Engineer: The target is an acyl-CoA thioester hydrolase from Gammaproteobacteria: MLSTKLDMEVPFFDVDAYRIVWHGNYPKYFEIARCQLLEEIGYPYQRMEESGYFFPVIDMHIRYVKPIVFKQRIQVKATLKQWENKLVIDYLITDQVSGDRLTKGQTQQVAVLMPDNITQFQSPREFIEHIESRLPATPTS

The starting design is a 75-residue minibinder: GRRRYRIRFYMDVEPPDDDDDDDYGGARYVLIASATAEDENGNPMYVSLYFYGNDKDELEVKKDLARAILEEILQ

Here is the predicted structure of the unmutated complex.
């Protein structure tokens, strides 16, 4: 399974007057981790764009388990769950010191053929083949 | 472009998460706030937010927070 871990310290710009991360900023953490994941796979957003496709987020959910605070060291784990019809990525944010689960989330994206903005019910074939070439070997007998 | 959306709220009993012993802290209730919007090209975006707690009235107060978050995400 393809995944990445982004280690970061919460900056002052992300927090409110009580030094708690503004809950509307969590999609930014997901996006940074998602971009890192796609770069490590070798299919960054630039390559998607060059192939003629845009991948808008069409679904997101966020489960706020524990608040995140200023200067907290967190890890954002992004895991690629599906790629054939939708790009489904799961996110887990943990405290780097305690290992506590802070936030869980998911995004779903679909390929849209540009410039005519035509939604694709299957991810582009080249994208699927590229992802499959990066998967860990499946055990065989 | 500008998005138009309606926010829906749902509150329910949340069983312990199968992943864990303390992430939800034995929370008995979940508040789910959701909304759907479309961008200027008609691409949909569905967002749902989950908040956990042991007191329904305390979770009810989080509806205002949830609305603000959804507005930020969907703007």

Where do they meet?

Analyst: All structures and binding changes here are computed, not measured. The binder's third strand pairs with a target strand, with backbone hydrogen bonds from Y46, S48 and Y50 to target I58, M60, I62 and Y64. The binder's helix rests against target W22, H23 and P27.

Engineer: Binder F51, on the pairing strand, lies against target Y64. Rate F51D as positive, negative or null for affinity.

Analyst: Strongly negative, the prediction says. The candidate has no reliable placement on the target, probably because a small, charged side chain cannot replace aromatic packing.

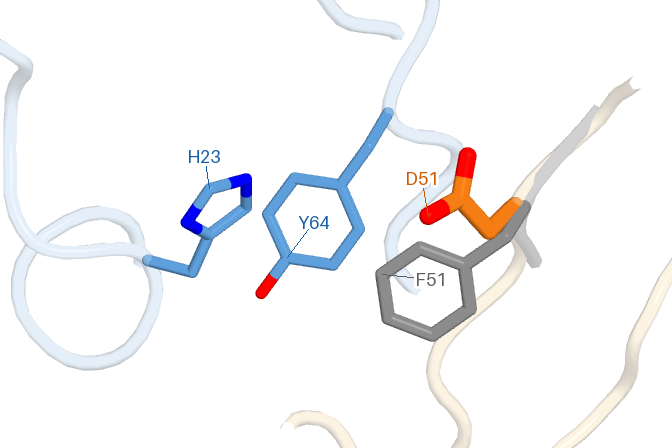
F51D on the earlier pose beside target H23 and Y64, with the old side chain gray, the new orange and target residues blue. These views use one predicted model apiece and draw its polar contacts as dashes; the text follows the consensus of the predictions, so the two can differ.

Engineer: Binder D19 forms salt bridges with target R101 and K104, Y50 contacts target H61 and R63, and Y52 hydrogen-bonds to that arginine. Do D19N, Y50I and Y52I push affinity up or down?

Analyst: Far down, as predicted, with no dependable binding arrangement. Isoleucine lacks tyrosine's ring and hydroxyl, which may matter around target R63, but the three effects cannot be separated.

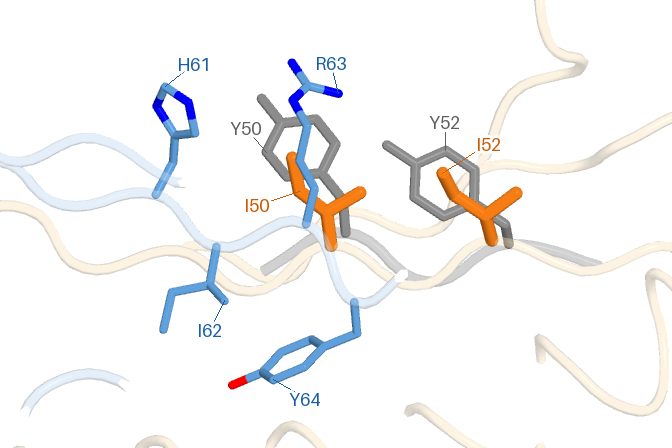
Y50I and Y52I on the earlier pose, with target H61, I62, R63 and Y64.

Engineer: Binder loop residue D23 has no lasting target contact. Is D23Q tolerated without loss of affinity?

Analyst: No, much predicted affinity is lost. The glutamine reaches target R101, a contact that doesn't explain the decline.

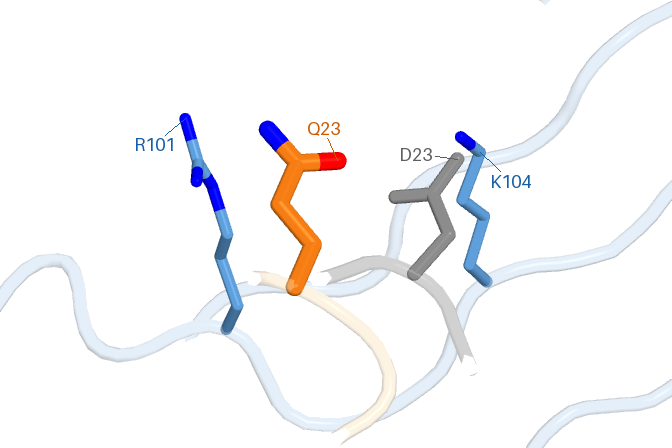
D23Q near target R101 and K104, with the old binder overlaid on the new pose.

Engineer: Next in that loop, Y24 leans on target V65. Does Y24D tighten or loosen the modelled complex?

Analyst: Neither; it is about unchanged. Aspartate only grazes target V65, while binder D23 gains contact with target K104 and binder Y52 with target Y64, perhaps compensating. The substitution isn't kept.

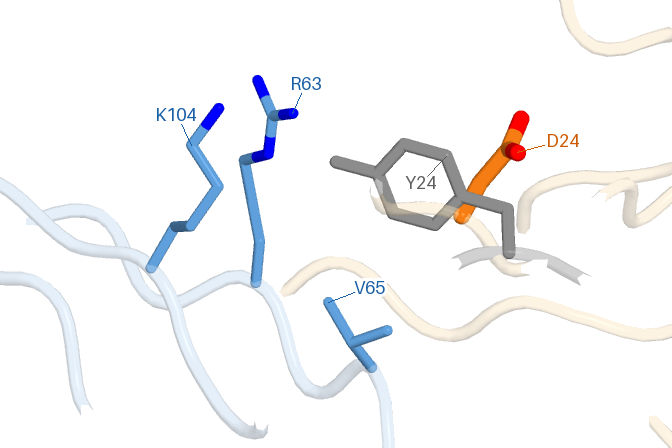
Y24D with target R63, V65 and K104.

Engineer: Should I expect D19E, at the binder residue bridging to target R101 and K104, to boost binding?

Analyst: No, expect little change. Glutamate keeps the charge but holds no steady contact, suggesting those salt bridges contribute little. The starting design remains the running best.

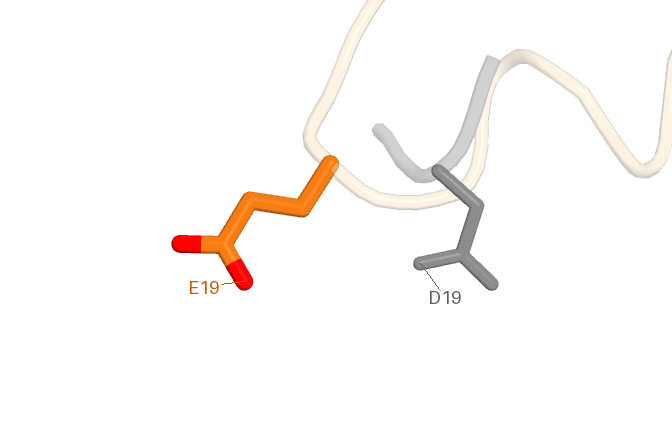
D19E, with the old binder overlaid on the new pose and no target residue close enough to draw.

Engineer: On the binder strand, V47 just brushes target M60. How do you rate V47M for affinity?

Analyst: Negative, by prediction. The longer methionine does settle against target M60, so the contacts alone don't account for the loss.

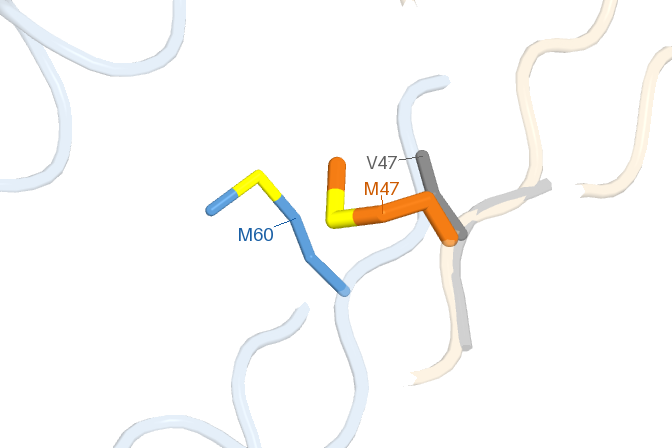
V47M beside target M60.

Engineer: Binder L49 sits against target I62 and Y64. I'd welcome your opinion on which way L49W moves affinity.

Analyst: Sharply down in the prediction, which finds no convincing docked position. Tryptophan is probably too bulky for a space that suits leucine beside the paired backbones.

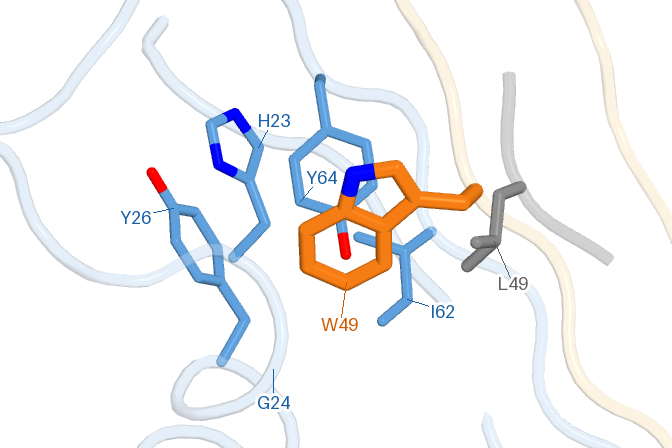
L49W on the earlier pose, among target H23, G24, Y26, I62 and Y64.

Engineer: Binder Y24, N43 and S48 touch target V65, P56 and H61, respectively. Are Y24V, N43L and S48T tolerated together?

Analyst: No, computed affinity falls steeply. Leucine and threonine preserve their positions' contacts, and the strand adds packing against target I58 and M60. However, valine lets go of target V65, and binder L65 leaves target W22. Those losses may contribute, though no single substitution can be blamed.

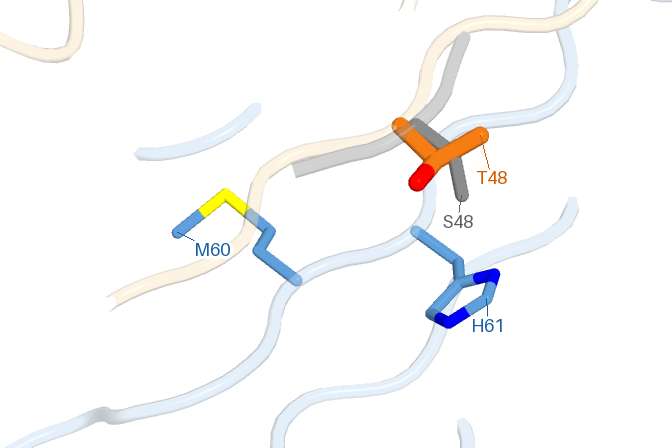
S48T with target M60 and H61.

Engineer: Binder Y50 lays its ring against target H61 and R63. In the model, does Y50R tighten or loosen the complex?

Analyst: It loosens the modelled complex. The backbone bonds survive, and contacts appear elsewhere with target M60 and H61. But the arginine loses the ring's packing on target H61 and puts positive charge beside target R63, so repulsion is a plausible cause.

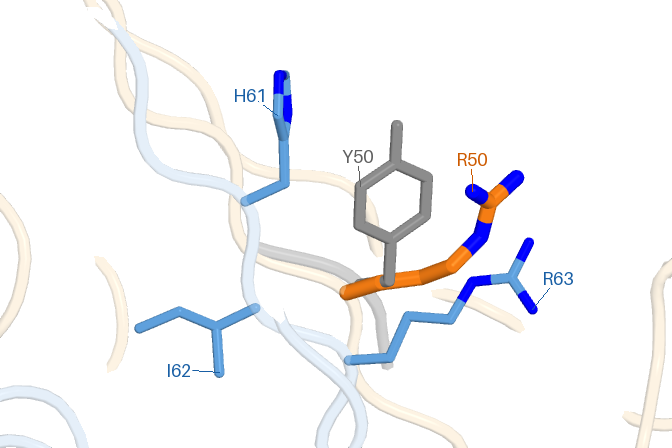
Y50R with target H61, I62 and R63.

Engineer: On the binder helix, E72 touches target W22. Should I expect a boost from E72F?

Analyst: Yes, a boost is predicted, and this candidate becomes the running best. Phenylalanine covers target W22 and G24, where a nonpolar ring likely fits better than a carboxylate. Binder F51 also gains target H23, and binder D23 forms a salt bridge with target K104, although binder L65 loses target W22.

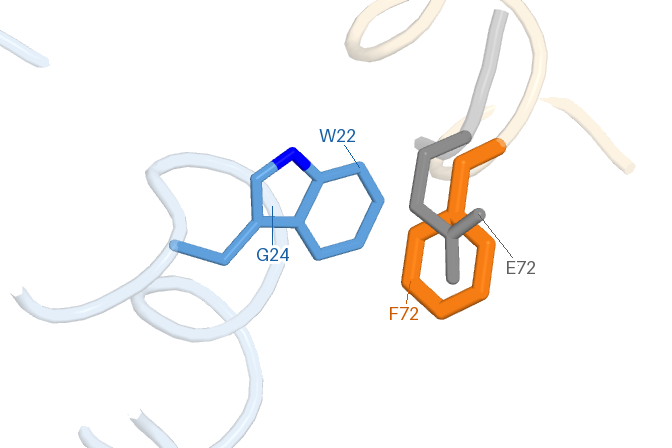
E72F beside target W22 and G24.

Engineer: With F72 in place, binder N43 hydrogen-bonds to target N117, S48 touches target H61, and I69 meets target W22 and H23. Rate N43L, S48T and I69T together: positive, negative or null?

Analyst: Positive for predicted affinity, and all three carry forward. Leucine nestles against target P56 and I58, a nonpolar patch that plausibly suits it. Binder T48 keeps the backbone bonds without the side-chain packing, and T69 retains target H23. Binder M45 gains target I58, and binder L65 gains target H23. Credit can't be divided, and since N43L and S48T also appear in a much poorer candidate, context seems to matter.

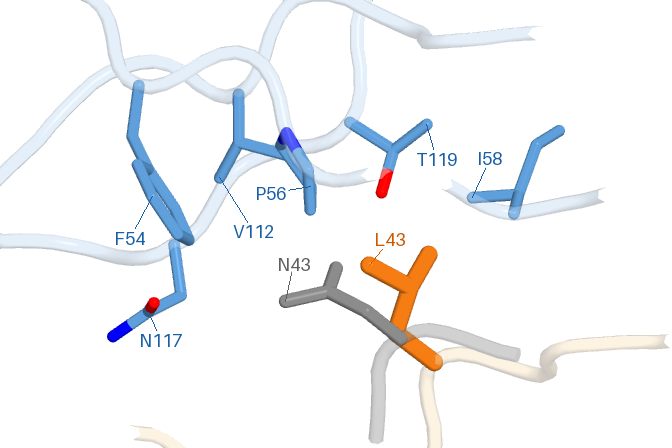
N43L amid target F54, P56, I58, V112, N117 and T119.

Engineer: Binder L43 now contacts target P56 and I58, M45 contacts target V57 and I58, and V47 skims target M60. Do L43I, M45F and V47M push affinity up or down?

Analyst: Neither direction, the prediction suggests. Isoleucine switches to target V112, phenylalanine adds target M60, and methionine reaches target M60 and I62. The changes may offset one another, as V47M alone is unfavorable in the starting design. The running best stands.

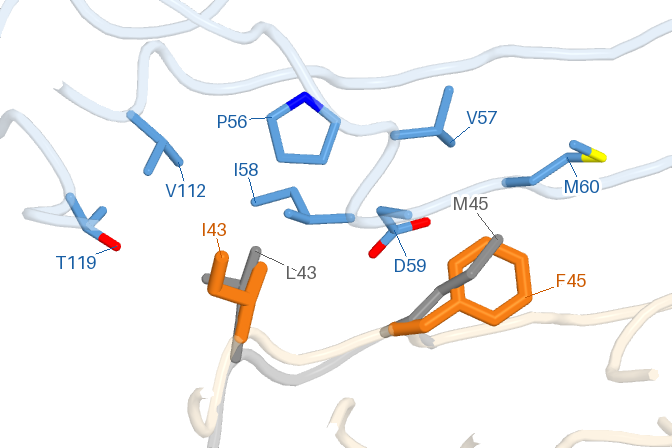
L43I and M45F with target P56, V57, I58, M60 and V112.

Engineer: Binder F51, L65 and T69 all touch target H23, and F51 also meets target Y64. Are F51I, L65Y and T69D tolerated without loss of affinity?

Analyst: No, the predicted loss is large. Isoleucine keeps only target Y64, tyrosine finds no stable partner, and aspartate hydrogen-bonds to target H23. The binder shifts, giving up packing at target V57, I58 and N117. Disturbing the cluster around target H23 may unseat the far end of the strand.

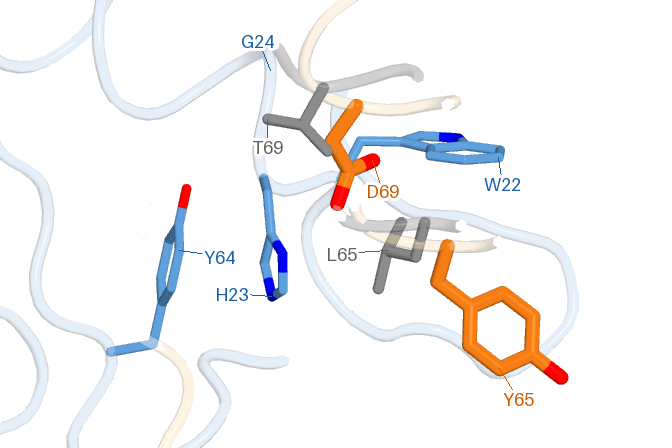
T69D and L65Y with target W22, H23, G24 and Y64.

Engineer: Binder Y24 rests on target V65, G25 has no steady partner, and T69 touches target H23. Do Y24D, G25D and T69I tighten or loosen the complex?

Analyst: They loosen it in the model. Neither aspartate engages the target, while isoleucine keeps target H23. More charge in an already acidic loop, lost glycine flexibility or the removal of threonine could each be responsible.

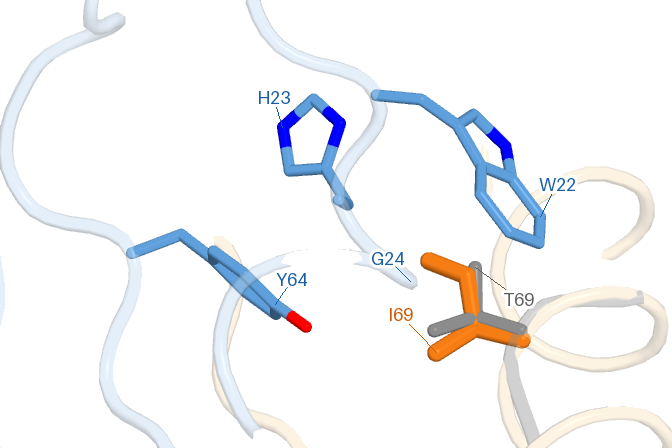
T69I with target W22, H23, G24 and Y64.

Engineer: Binder F72 covers target W22 and G24, with Y24 and T69 placed as before. Should I expect Y24D, T69I and F72E to boost binding?

Analyst: No, expect a steep decline. Isoleucine contacts target W22, H23 and Y64, but aspartate and glutamate scarcely reach their positions' former partners, and binder F51 loses target H23. Removing the ring at 72 is the likeliest cause, given its benefit alone, though this candidate doesn't isolate it.

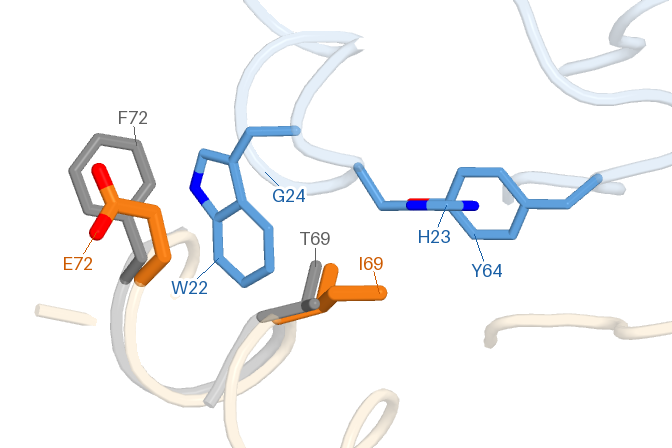
T69I and F72E with target W22, H23, G24 and Y64.

Engineer: Binder Y24 meets target V65, M45 meets target V57 and I58, and L65 meets target H23. Rate Y24V, M45L and L65E for affinity.

Analyst: Roughly null, as computed, so none is kept. Valine hardly reaches target V65, leucine preserves methionine's contacts, and glutamate hydrogen-bonds to target W22 and H23. Their ring nitrogens probably let this patch accommodate a polar neighbor.

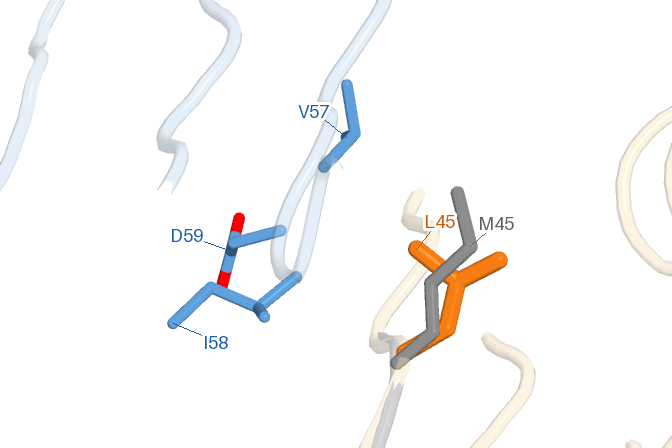
M45L with target V57, I58 and D59.

Engineer: Which design is best overall?

Analyst: The one carrying N43L, S48T, I69T and E72F, with a confidently modelled interface and far better predicted binding than the start: GRRRYRIRFYMDVEPPDDDDDDDYGGARYVLIASATAEDENGLPMYVTLYFYGNDKDELEVKKDLARATLEFILQ

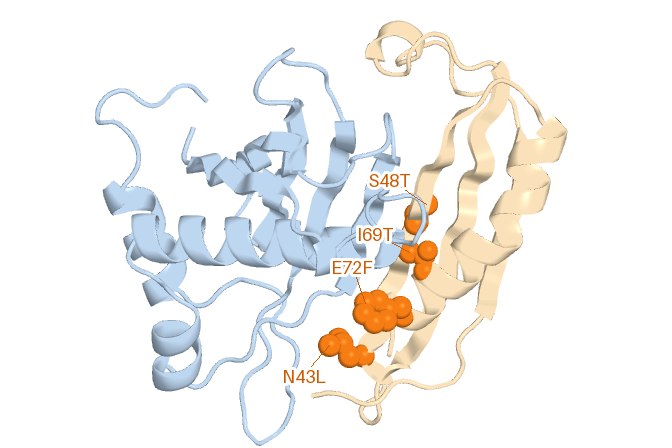
The final complex, with the target pale blue, the binder pale orange and side chains that differ from the start as orange spheres.

Engineer: What does this target want from a binder?

Analyst: The predictions favor a strand whose positions 46, 48 and 50 pair with the target backbone from I58 to Y64. Along it, they favor leucine at 49, an aromatic ring at 51 against target H23 and Y64, and tyrosine at 50, perhaps also 52, beside target R63. On the helix, phenylalanine at 72 over target W22 and G24 is the clearest single gain. Leucine at 43 and threonines at 48 and 69 are supported only as a set, while 45 appears to accept several nonpolar side chains.

They disfavor aspartate at 51, arginine at 50, tryptophan at 49 and, on its own, methionine at 47. The acidic loop tolerates some changes at 19 and 24 but not glutamine at 23, so an added contact is no guarantee of better predicted binding.